# Reshaping a minibinder against a MaoC/PaaZ domain protein

The target is a MaoC/PaaZ C-terminal domain-containing protein from Micromonospora.

Target sequence: MTAGLRTPSQAVLPTLPPSRLGLTPIEVRSVDDRVWFNVEVPADLPLLAGHFPGLPIVPGVCLIDVVQRVVTATVTDAHASRLSHINRCRFRSPVWPGDRLDYELTLARDERGLNCHAVVRGPGGSVAEIRLRYEEDE

Starting minibinder: NNLSDEELAAFFISYGVKSAEFEFGDKKVTIKLEDDGDKYKVRIYVNGEEVFEEDVDKDDEDKFAPIFRFLFSQ

Predicted structure:
């Protein structure tokens, strides 16, 4: 298996626990070490009702959670066992309910694990850069 | 309300994240979790200066709410 990449959309969608953060990747496709997908943020995302007073923006952890779920669905070998670091994660603009987000992931394996660099774009341009590091449990 | 603030704040713990680093414009926020048996020692740094340190029981998600609030109030 090359670096564990495959089309994960069928593995991620309706089988995810309902206690997740409410964002679902769609139209997932992968070629070699790259993965693309979209997220349509629900217009009525309930978890935001009490999160920030009067400001219904999507928390950054929701954007990271989607990446984590796609990576775990596409990386099945023993070398990428769990998320150990979130490195230099940058949030450039807010995300609102109803936004459509475009994700592009680049995966790179080294001797000790896997790195994922995700770029997230929304209606107004750049939203976030998310860098995840996966390492084996000891 | 589908998720509590505690569930969102505990996200990093449930995935076993040891450190996280976020940039909000010119502000850099680093969160480090050190495993000390029954507890995590949670430290938050803003631009290199430690601004938060607390021991948190691994099953006490209420204590992660300050981390979450801090991350998203920036």
């Amino acid at each position: 298996m090359t670096a564990g990449l495959r089309t994960p959309s069928q593995a991620v969608l309706p089988t995810l626990p309902p206690s997740r953060l409410g964002l679902t990747p769609i139209e997932v496709r992968s070629v070699d070490d790259r993965v693309w997908f979209n997220v349509e943020v629900p217009a009525d995302l309930p978890l935001l009702a009490g999160h920030f007073p009067g400001l219904p923006i999507v928390p950054g952890v929701c954007l990271i959670d989607v990446v984590q779920r796609v990576v775990t669905a596409t990386v099945t070998d023993a070398h990428a066992s769990r998320l150990s670091h979130i490195n230099r994660c940058r949030f450039r603009s807010p995300v609102w309910p109803g936004d459509r987000l475009d994700y592009e992931l680049t995966l790179a394996r080294d001797e000790r694990g896997l790195n994922c660099h995700a770029v997230v774009r929304g209606p107004g341009g750049s939203v976030a850069e998310i860098r995840l590091r996966y390492e084996e449990d000891e | 309300n589908n998720l509590s603030d505690e569930e969102l704040a505990a996200f990093f713990i449930s995935y076993g994240v040891k450190s996280a680093e976020f940039e909000f414009g010119d502000k850099k926020v680093t969160i480090k979790l050190e495993d000390d048996g029954d507890k995590y020692k949670v430290r938050i740094y803003v631009n290199g200066e430690e601004v938060f340190e607390e021991d948190v029981d691994k099953d006490d998600e209420d204590k992660f709410a300050p981390i979450f609030r801090f991350l998203f109030s920036q």

All structures and binding effects described here are computed predictions, not experimental measurements.

## The first strand and its surroundings

Step 1 changes Phe24 to Met in the binder's first strand, where the ring packs against target Phe91. Predicted binding is about the same, so the starting design remains the running best. Methionine only grazes Phe91, and binder Phe72 loses target Val61, which suggests some tolerance at this end of the strand.

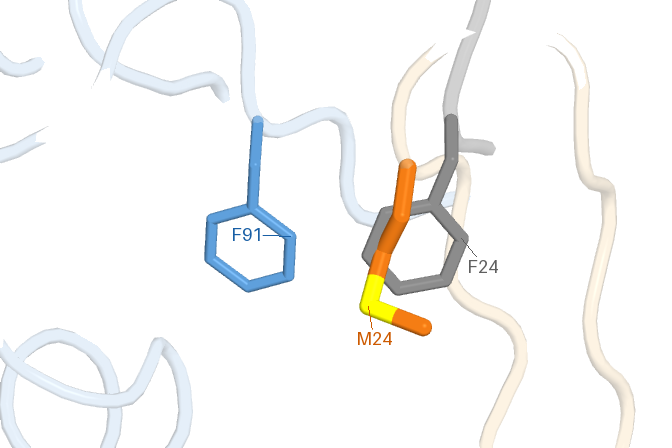
Phe24 to Met beside target Phe91, with the old side chain gray, the new one orange and target residues blue. Here and below, any dashes link polar atoms that lie close in one sampled model; the discussion ignores those that don't recur across predictions.

Step 2 combines Glu21 to Ser with Phe68 to Val. The glutamate lies against target Arg88 and makes backbone hydrogen bonds to Ile86, Arg88 and Cys89, while Phe68, in the second helix, just brushes target Val61. Predicted affinity holds level, and neither mutation is kept. Val68 has no lasting contact. Ser21 loses Arg88 but keeps the bonds to Ile86 and Cys89, and binder Glu23 gains a salt bridge to Arg88, perhaps compensating.

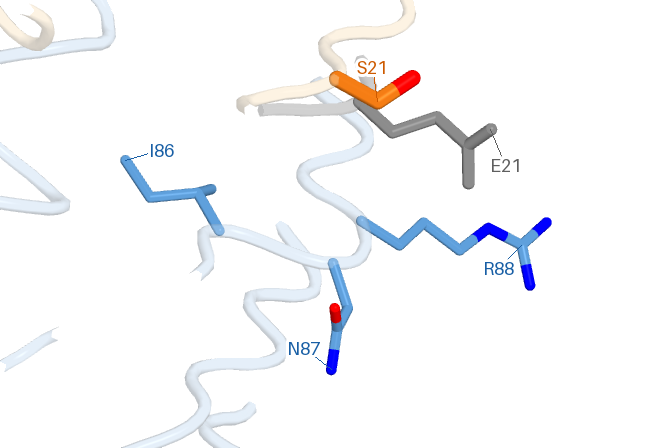
Glu21 to Ser, with target Ile86, Asn87 and Arg88.

Step 3 makes three mutations: Val17 to Trp, Ala20 to Leu and Ser73 to Leu. Val17, in the loop before the strand, packs on target Leu83 and Ile86. Ala20 also meets Ile86, and Ser73 in the second helix hardly reaches target Phe52. Predicted binding is weaker, and the variant is dropped. It has no reliable pose, so crowding around Ile86 by the larger side chains is only a guess.

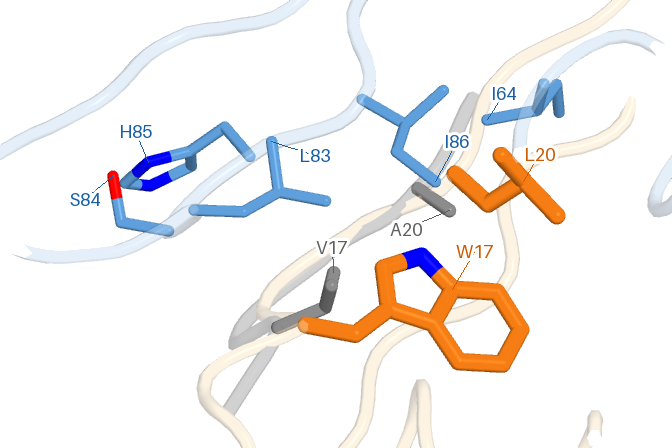
Val17 to Trp and Ala20 to Leu, overlaid on the earlier pose near target Leu83 and Ile86.

## The N-terminal loop and the helices

In step 4, Asn1 to Glu replaces a terminal residue that skims target Pro46 and Ala49. The mutation is predicted to be harmless but no help, and it is left behind. Glu1 finds no steady partner. The pose shifts, with binder Lys18 gaining a salt bridge to target Glu135 and binder Leu3 losing target Leu21, changes that may offset each other.

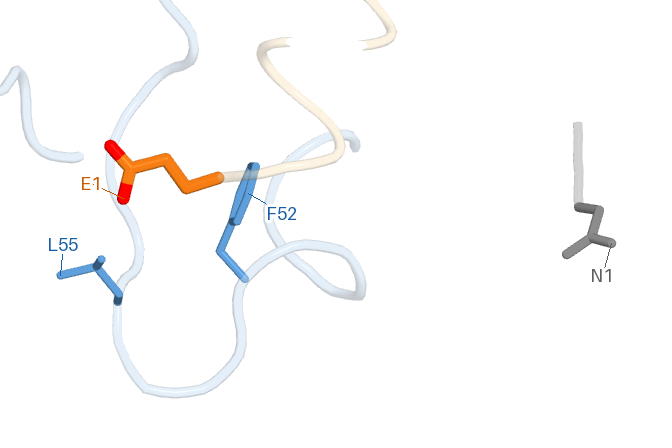
Asn1 to Glu near target Phe52 and Leu55, with the old binder overlaid on the new pose.

Step 5 pairs Leu3 to Met with Leu71 to Ala. Leu3, in the N-terminal loop, rests on target Leu21 and Leu47, whereas Leu71, in the second helix, has no regular target contact. Predicted affinity rises sharply, and both mutations enter the new running best.

Met3 now packs on target Gly60, Val61 and Phe91. Binder Asn2 gains target Ile57 and a backbone hydrogen bond to Gly60, and binder Ser4 meets target Pro59, although binder Tyr15 loses its hydrogen bond to target Asp65. Flexible methionine may let the loop settle onto this nonpolar patch. Ala71 makes no contact but could act through the binder's own packing, so neither mutation can take sole credit.

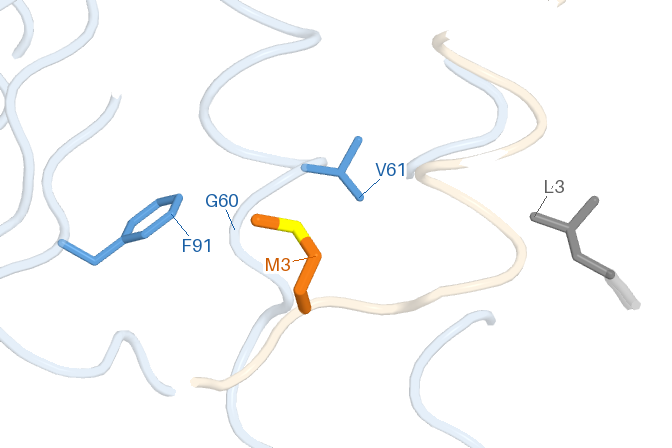
Leu3 to Met by target Gly60, Val61 and Phe91, with the old binder overlaid on the new pose.

Step 6 tries Leu8 to Glu, Tyr15 to Arg and Glu23 to His. In the first helix, Leu8 touches target Val61 and Tyr15 touches target Gln68. Glu23 pairs its backbone with target Cys89 and Phe91 and forms a salt bridge with Arg90. Predicted affinity is much lower, and all three are discarded.

Arg15 gains a salt bridge to target Asp65, but His23 loses the one to Arg90, Glu8 puts a charge against Val61, and the N-terminal loop lets go of target Ile57 and Gly60. Any of those costs could outweigh the new ion pair.

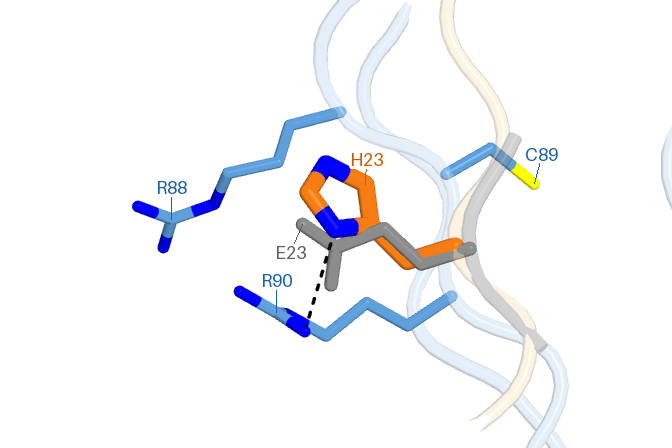
Glu23 to His, with target Arg88, Cys89 and Arg90.

Step 7 brings Glu7 to Leu together with Val17 to Ala. Glu7, in the first helix, lies against target Leu21 and Leu47, and Val17 against target Leu83 and Ile86. The pair is predicted to be very harmful and is not retained. Leu7 adds a contact with target Val61, while Ala17 no longer reaches Ile86. Lost packing there is a plausible cause, though removing the helix's charge may also matter.

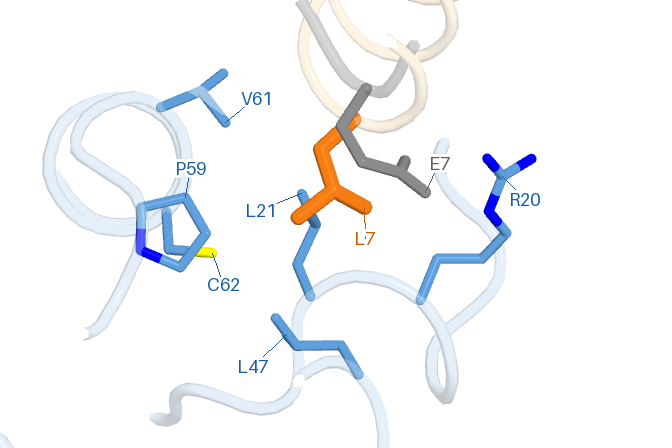
Glu7 to Leu among target Arg20, Leu21, Leu47 and Val61.

## The strand, the N-terminal segment and the outer surface

Step 8 changes the binder's Glu21 to Leu. The glutamate packs against target Arg88 while its backbone bonds to Ile86 and Cys89. Predicted binding is stronger, making this the running best. Leucine keeps the same partners, so the contacts alone do not explain the gain. It may favor the strand conformation or lie more comfortably along the hydrocarbon part of Arg88, neither of which would be expected of the serine in step 2.

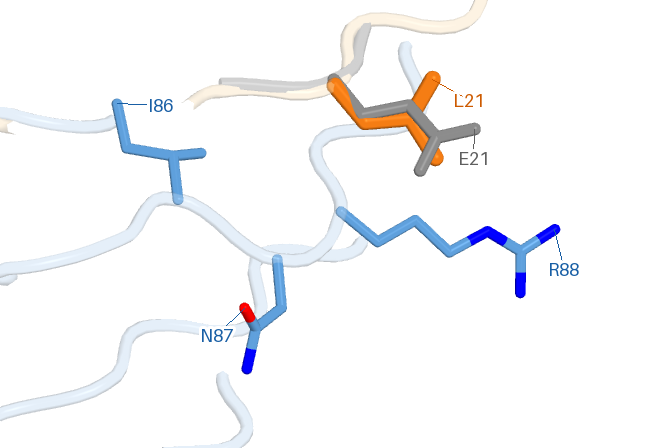
Binder Glu21 to Leu, beside target Ile86, Asn87 and Arg88.

Step 9 tests Asn2 to Tyr, at a loop position whose backbone hydrogen-bonds to target Gly60. Predicted affinity barely moves, and Asn2 stays. The tyrosine preserves that bond and adds packing on target Ile57, Phe91 and Pro94, a reminder that extra contacts need not improve a design.

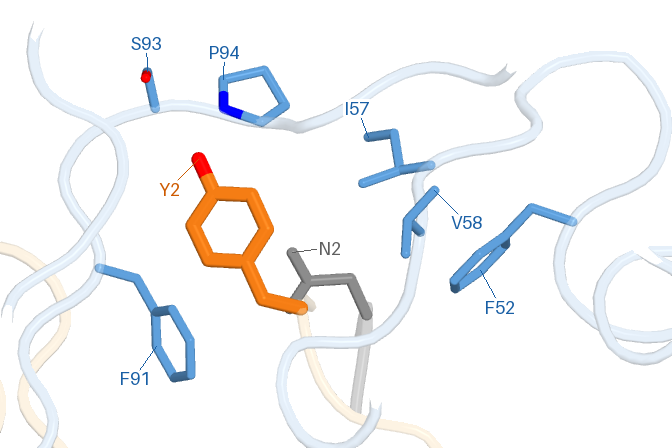
Asn2 to Tyr near target Ile57, Phe91 and Pro94.

Step 10 changes Glu6 to Leu at a first-helix position with no steady target contact. Predicted affinity falls steeply, so the glutamate is retained. Leu6 has no partner either. Binder Phe11 loses target Leu83 while other contacts appear, which hardly accounts for so large a drop. An exposed charge may simply suit this helix better than a hydrophobic group.

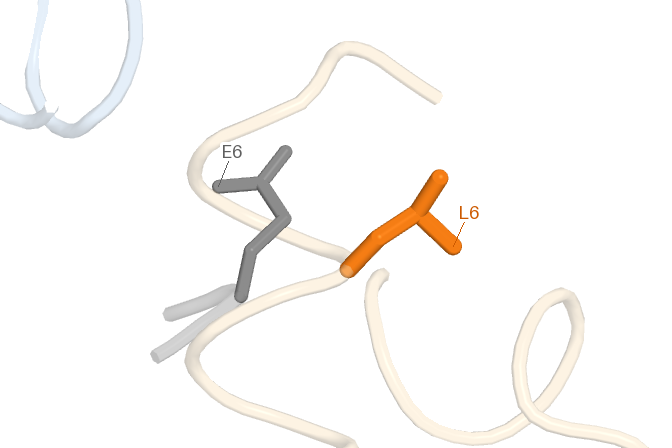
Glu6 to Leu, with the old binder overlaid on the new pose and no target residue close enough to draw.

Step 11 combines the binder mutations Asn2 to Tyr, Leu21 to Lys and Phe22 to Ile. Asn2 bonds to target Gly60, and the two strand residues pack on target Arg88 and Cys89, respectively. Predicted binding is far weaker, and the running best stands.

The backbone bonds survive, but Lys21 stops packing on Arg88, and Ile22 trades Cys89 for target Phe91. Since Tyr2 alone was neutral, suspicion falls on the strand mutations. Lysine may be repelled by the arginine, or isoleucine may fill the ring's space poorly.

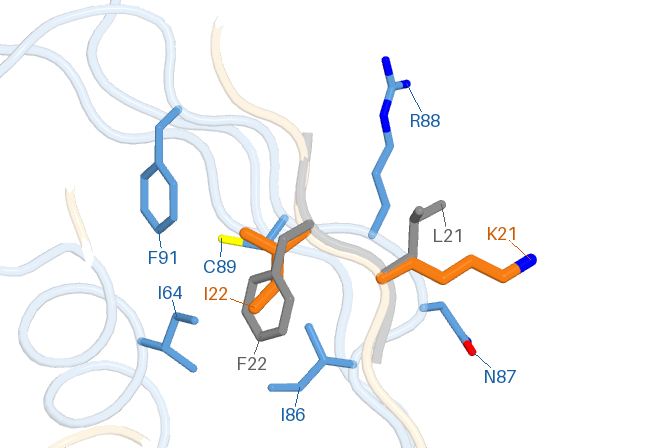
Binder Leu21 to Lys and Phe22 to Ile, facing target Ile86, Arg88, Cys89 and Phe91.

Step 12 couples Asn2 to Tyr with Lys32 to Glu. Asn2 has its backbone bond to target Gly60, and Lys32, in the second strand, has no persistent partner on the target. Predicted affinity is essentially unchanged, so neither is adopted. Tyr2 keeps only the backbone bond this time, suggesting that its ring has no firm seat in this pose, and Glu32 stays out of contact.

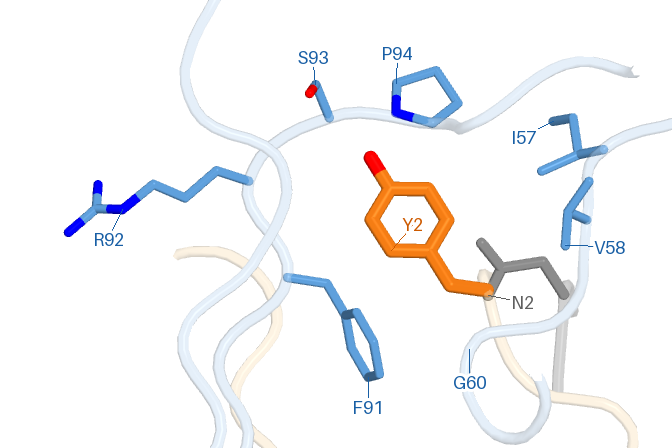
Asn2 to Tyr, with target Ile57, Gly60, Phe91 and Pro94.

Step 13 takes Lys32 to Glu alone, reversing a charge that lies away from the interface. The mutation is predicted to be harmless, without a gain that would carry it forward. Binder Lys18 loses its packing on target His85, but Glu32 itself engages nothing, which probably explains the indifference.

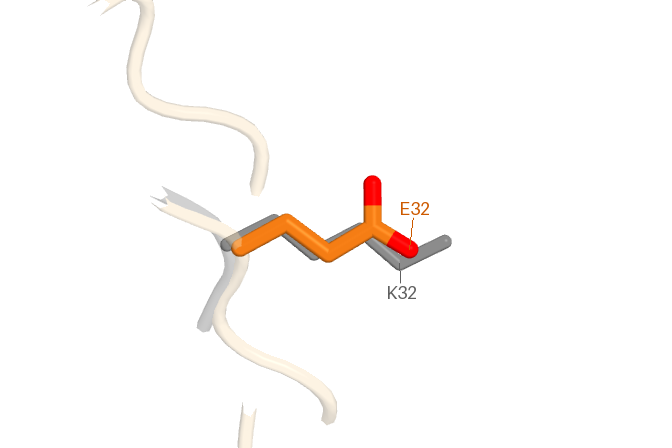
Lys32 to Glu, with no target residue near enough to show.

In step 14, Asp57 to Leu alters a fourth-strand residue that makes no regular target contact. Predicted binding is neither stronger nor weaker, and Asp57 remains. Leucine also stays clear of the target. Compared with step 10, this suggests that the cost of replacing an acid outside the interface depends on its local setting.

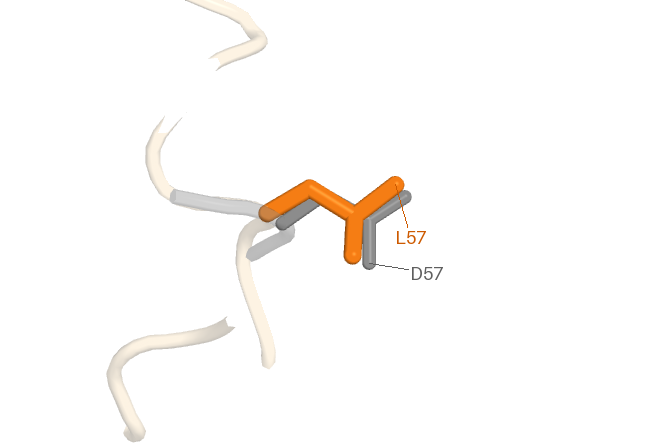
Asp57 to Leu, with no target residue within drawing range.

## Along the strand pairing

Step 15 introduces Lys18 to Arg, Glu23 to Arg and Phe24 to Leu. Lys18 bonds to the backbone of target Ser84, packs on His85 and forms a salt bridge with Glu138. Glu23 pairs with target Cys89 and Phe91, lies against Arg88 and Arg90, and is salt-bridged to Arg88. Phe24 rests on target Phe91.

Predicted affinity drops a long way, and the set is rejected. The model cannot place this variant with confidence. Repulsion between Arg23 and the target's arginines is a reasonable suspect, though it is not tested alone.

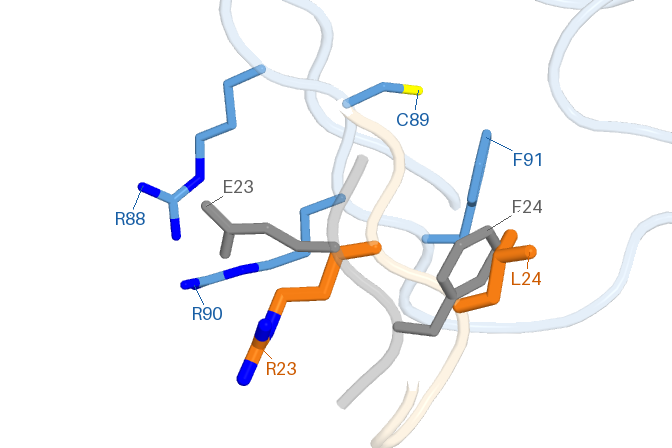
Glu23 to Arg and Phe24 to Leu, alongside target Arg88, Arg90 and Phe91.

Step 16 changes three neighbors: Phe22 to Gln, Glu23 to Tyr and Phe24 to Ile. The rings pack on target Cys89 and Phe91, respectively, and the glutamate sits against target Arg88 and Arg90. Together the mutations are predicted to be very harmful, and none is kept. No dependable pose emerges. Losing two rings and the acid at once may leave the strand with too little side-chain support.

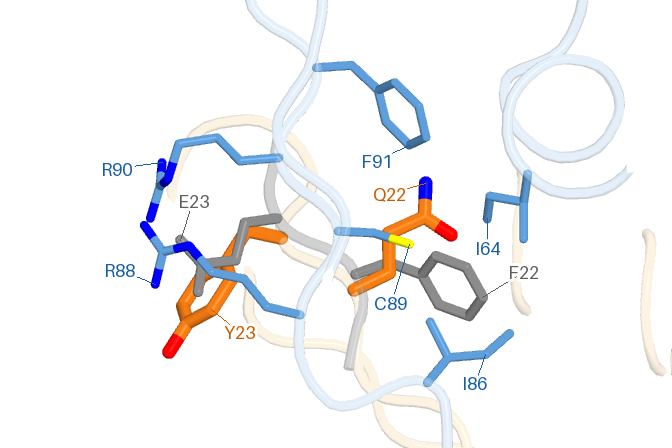
Phe22 to Gln and Glu23 to Tyr, with target Arg88, Cys89, Arg90 and Phe91.

## The N-terminus and the first helix

Step 17 combines Asn1 to Ser, Asn2 to Tyr and Phe11 to Gln. Asn1 grazes target Phe52, and Asn2 bonds to target Gly60. Phe11, in the first helix, packs broadly on target Val61, Ile64, Asp65, Gln68 and Leu83. Predicted affinity is higher, and all three join the running best.

The pose shifts. Ser1 makes a backbone hydrogen bond to target Arg20, and Tyr2 packs on target Gly22, Asp44, Leu45 and Pro46, hydrogen-bonding to Asp44. Binder Met3 moves onto target Arg20 and Leu21, while Gln11 keeps only Val61. Because tyrosine alone made no difference, Ser1 or Gln11 may enable an arrangement in which its ring is useful. Their contributions cannot be separated.

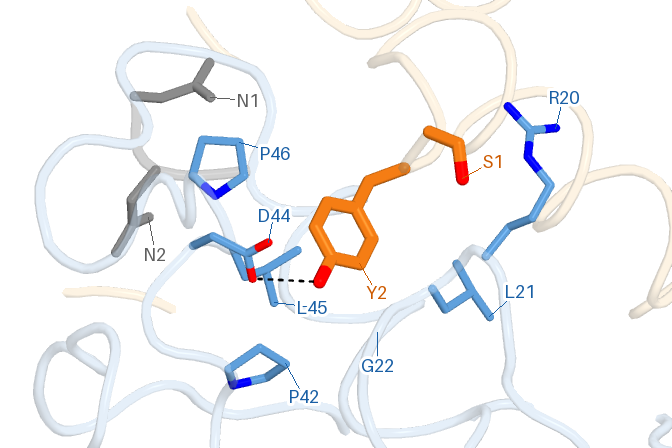
Asn1 to Ser and Asn2 to Tyr near target Arg20, Asp44 and Pro46, with the old binder overlaid on the new pose.

## What the target wants from a binder

The best design overall comes from step 17. It has a confidently modelled interface and much stronger predicted binding than the start, and it carries Ser1, Tyr2, Met3, Gln11, Leu21 and Ala71.

Final sequence: SYMSDEELAAQFISYGVKSALFEFGDKKVTIKLEDDGDKYKVRIYVNGEEVFEEDVDKDDEDKFAPIFRFAFSQ

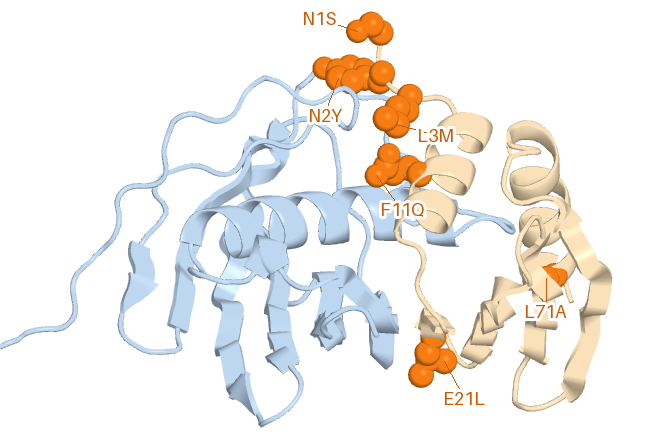
The final complex, with the target pale blue, the binder pale orange and side chains that differ from the start as orange spheres.

The predictions favor a binder whose residues 18 to 23 pair through their backbone with target Ser84, Ile86, Cys89 and Phe91. Along this edge they favor modest nonpolar side chains at binder positions 17 and 20 against target Ile86, leucine at 21, phenylalanine at 22 and an acid at 23 facing target Arg88 and Arg90. Position 24 accepts phenylalanine or methionine. Apart from positions 21 and 24, these preferences rest on combined mutations.

Beside the strand, the favored pose uses nonpolar packing: binder Leu8 and Phe12 cover target Leu21, Ile57, Val58, Val61 and Cys62, while binder Phe68 and Phe72 meet target Leu55, Pro56 and Ile57. At the N-terminus, it places Tyr2 by target Asp44 and Met3 on target Arg20 and Leu21, with binder Glu7 salt-bridged to Arg20. This arrangement appears with Ser1 and Gln11 present.

The predictions argue against positive charges facing the target's strand arginines, against enlarging binder positions 17 and 20 together, and against stripping several strand anchors at once. They also favor keeping binder Glu6 over a hydrophobic replacement, even though it makes no steady contact with the target.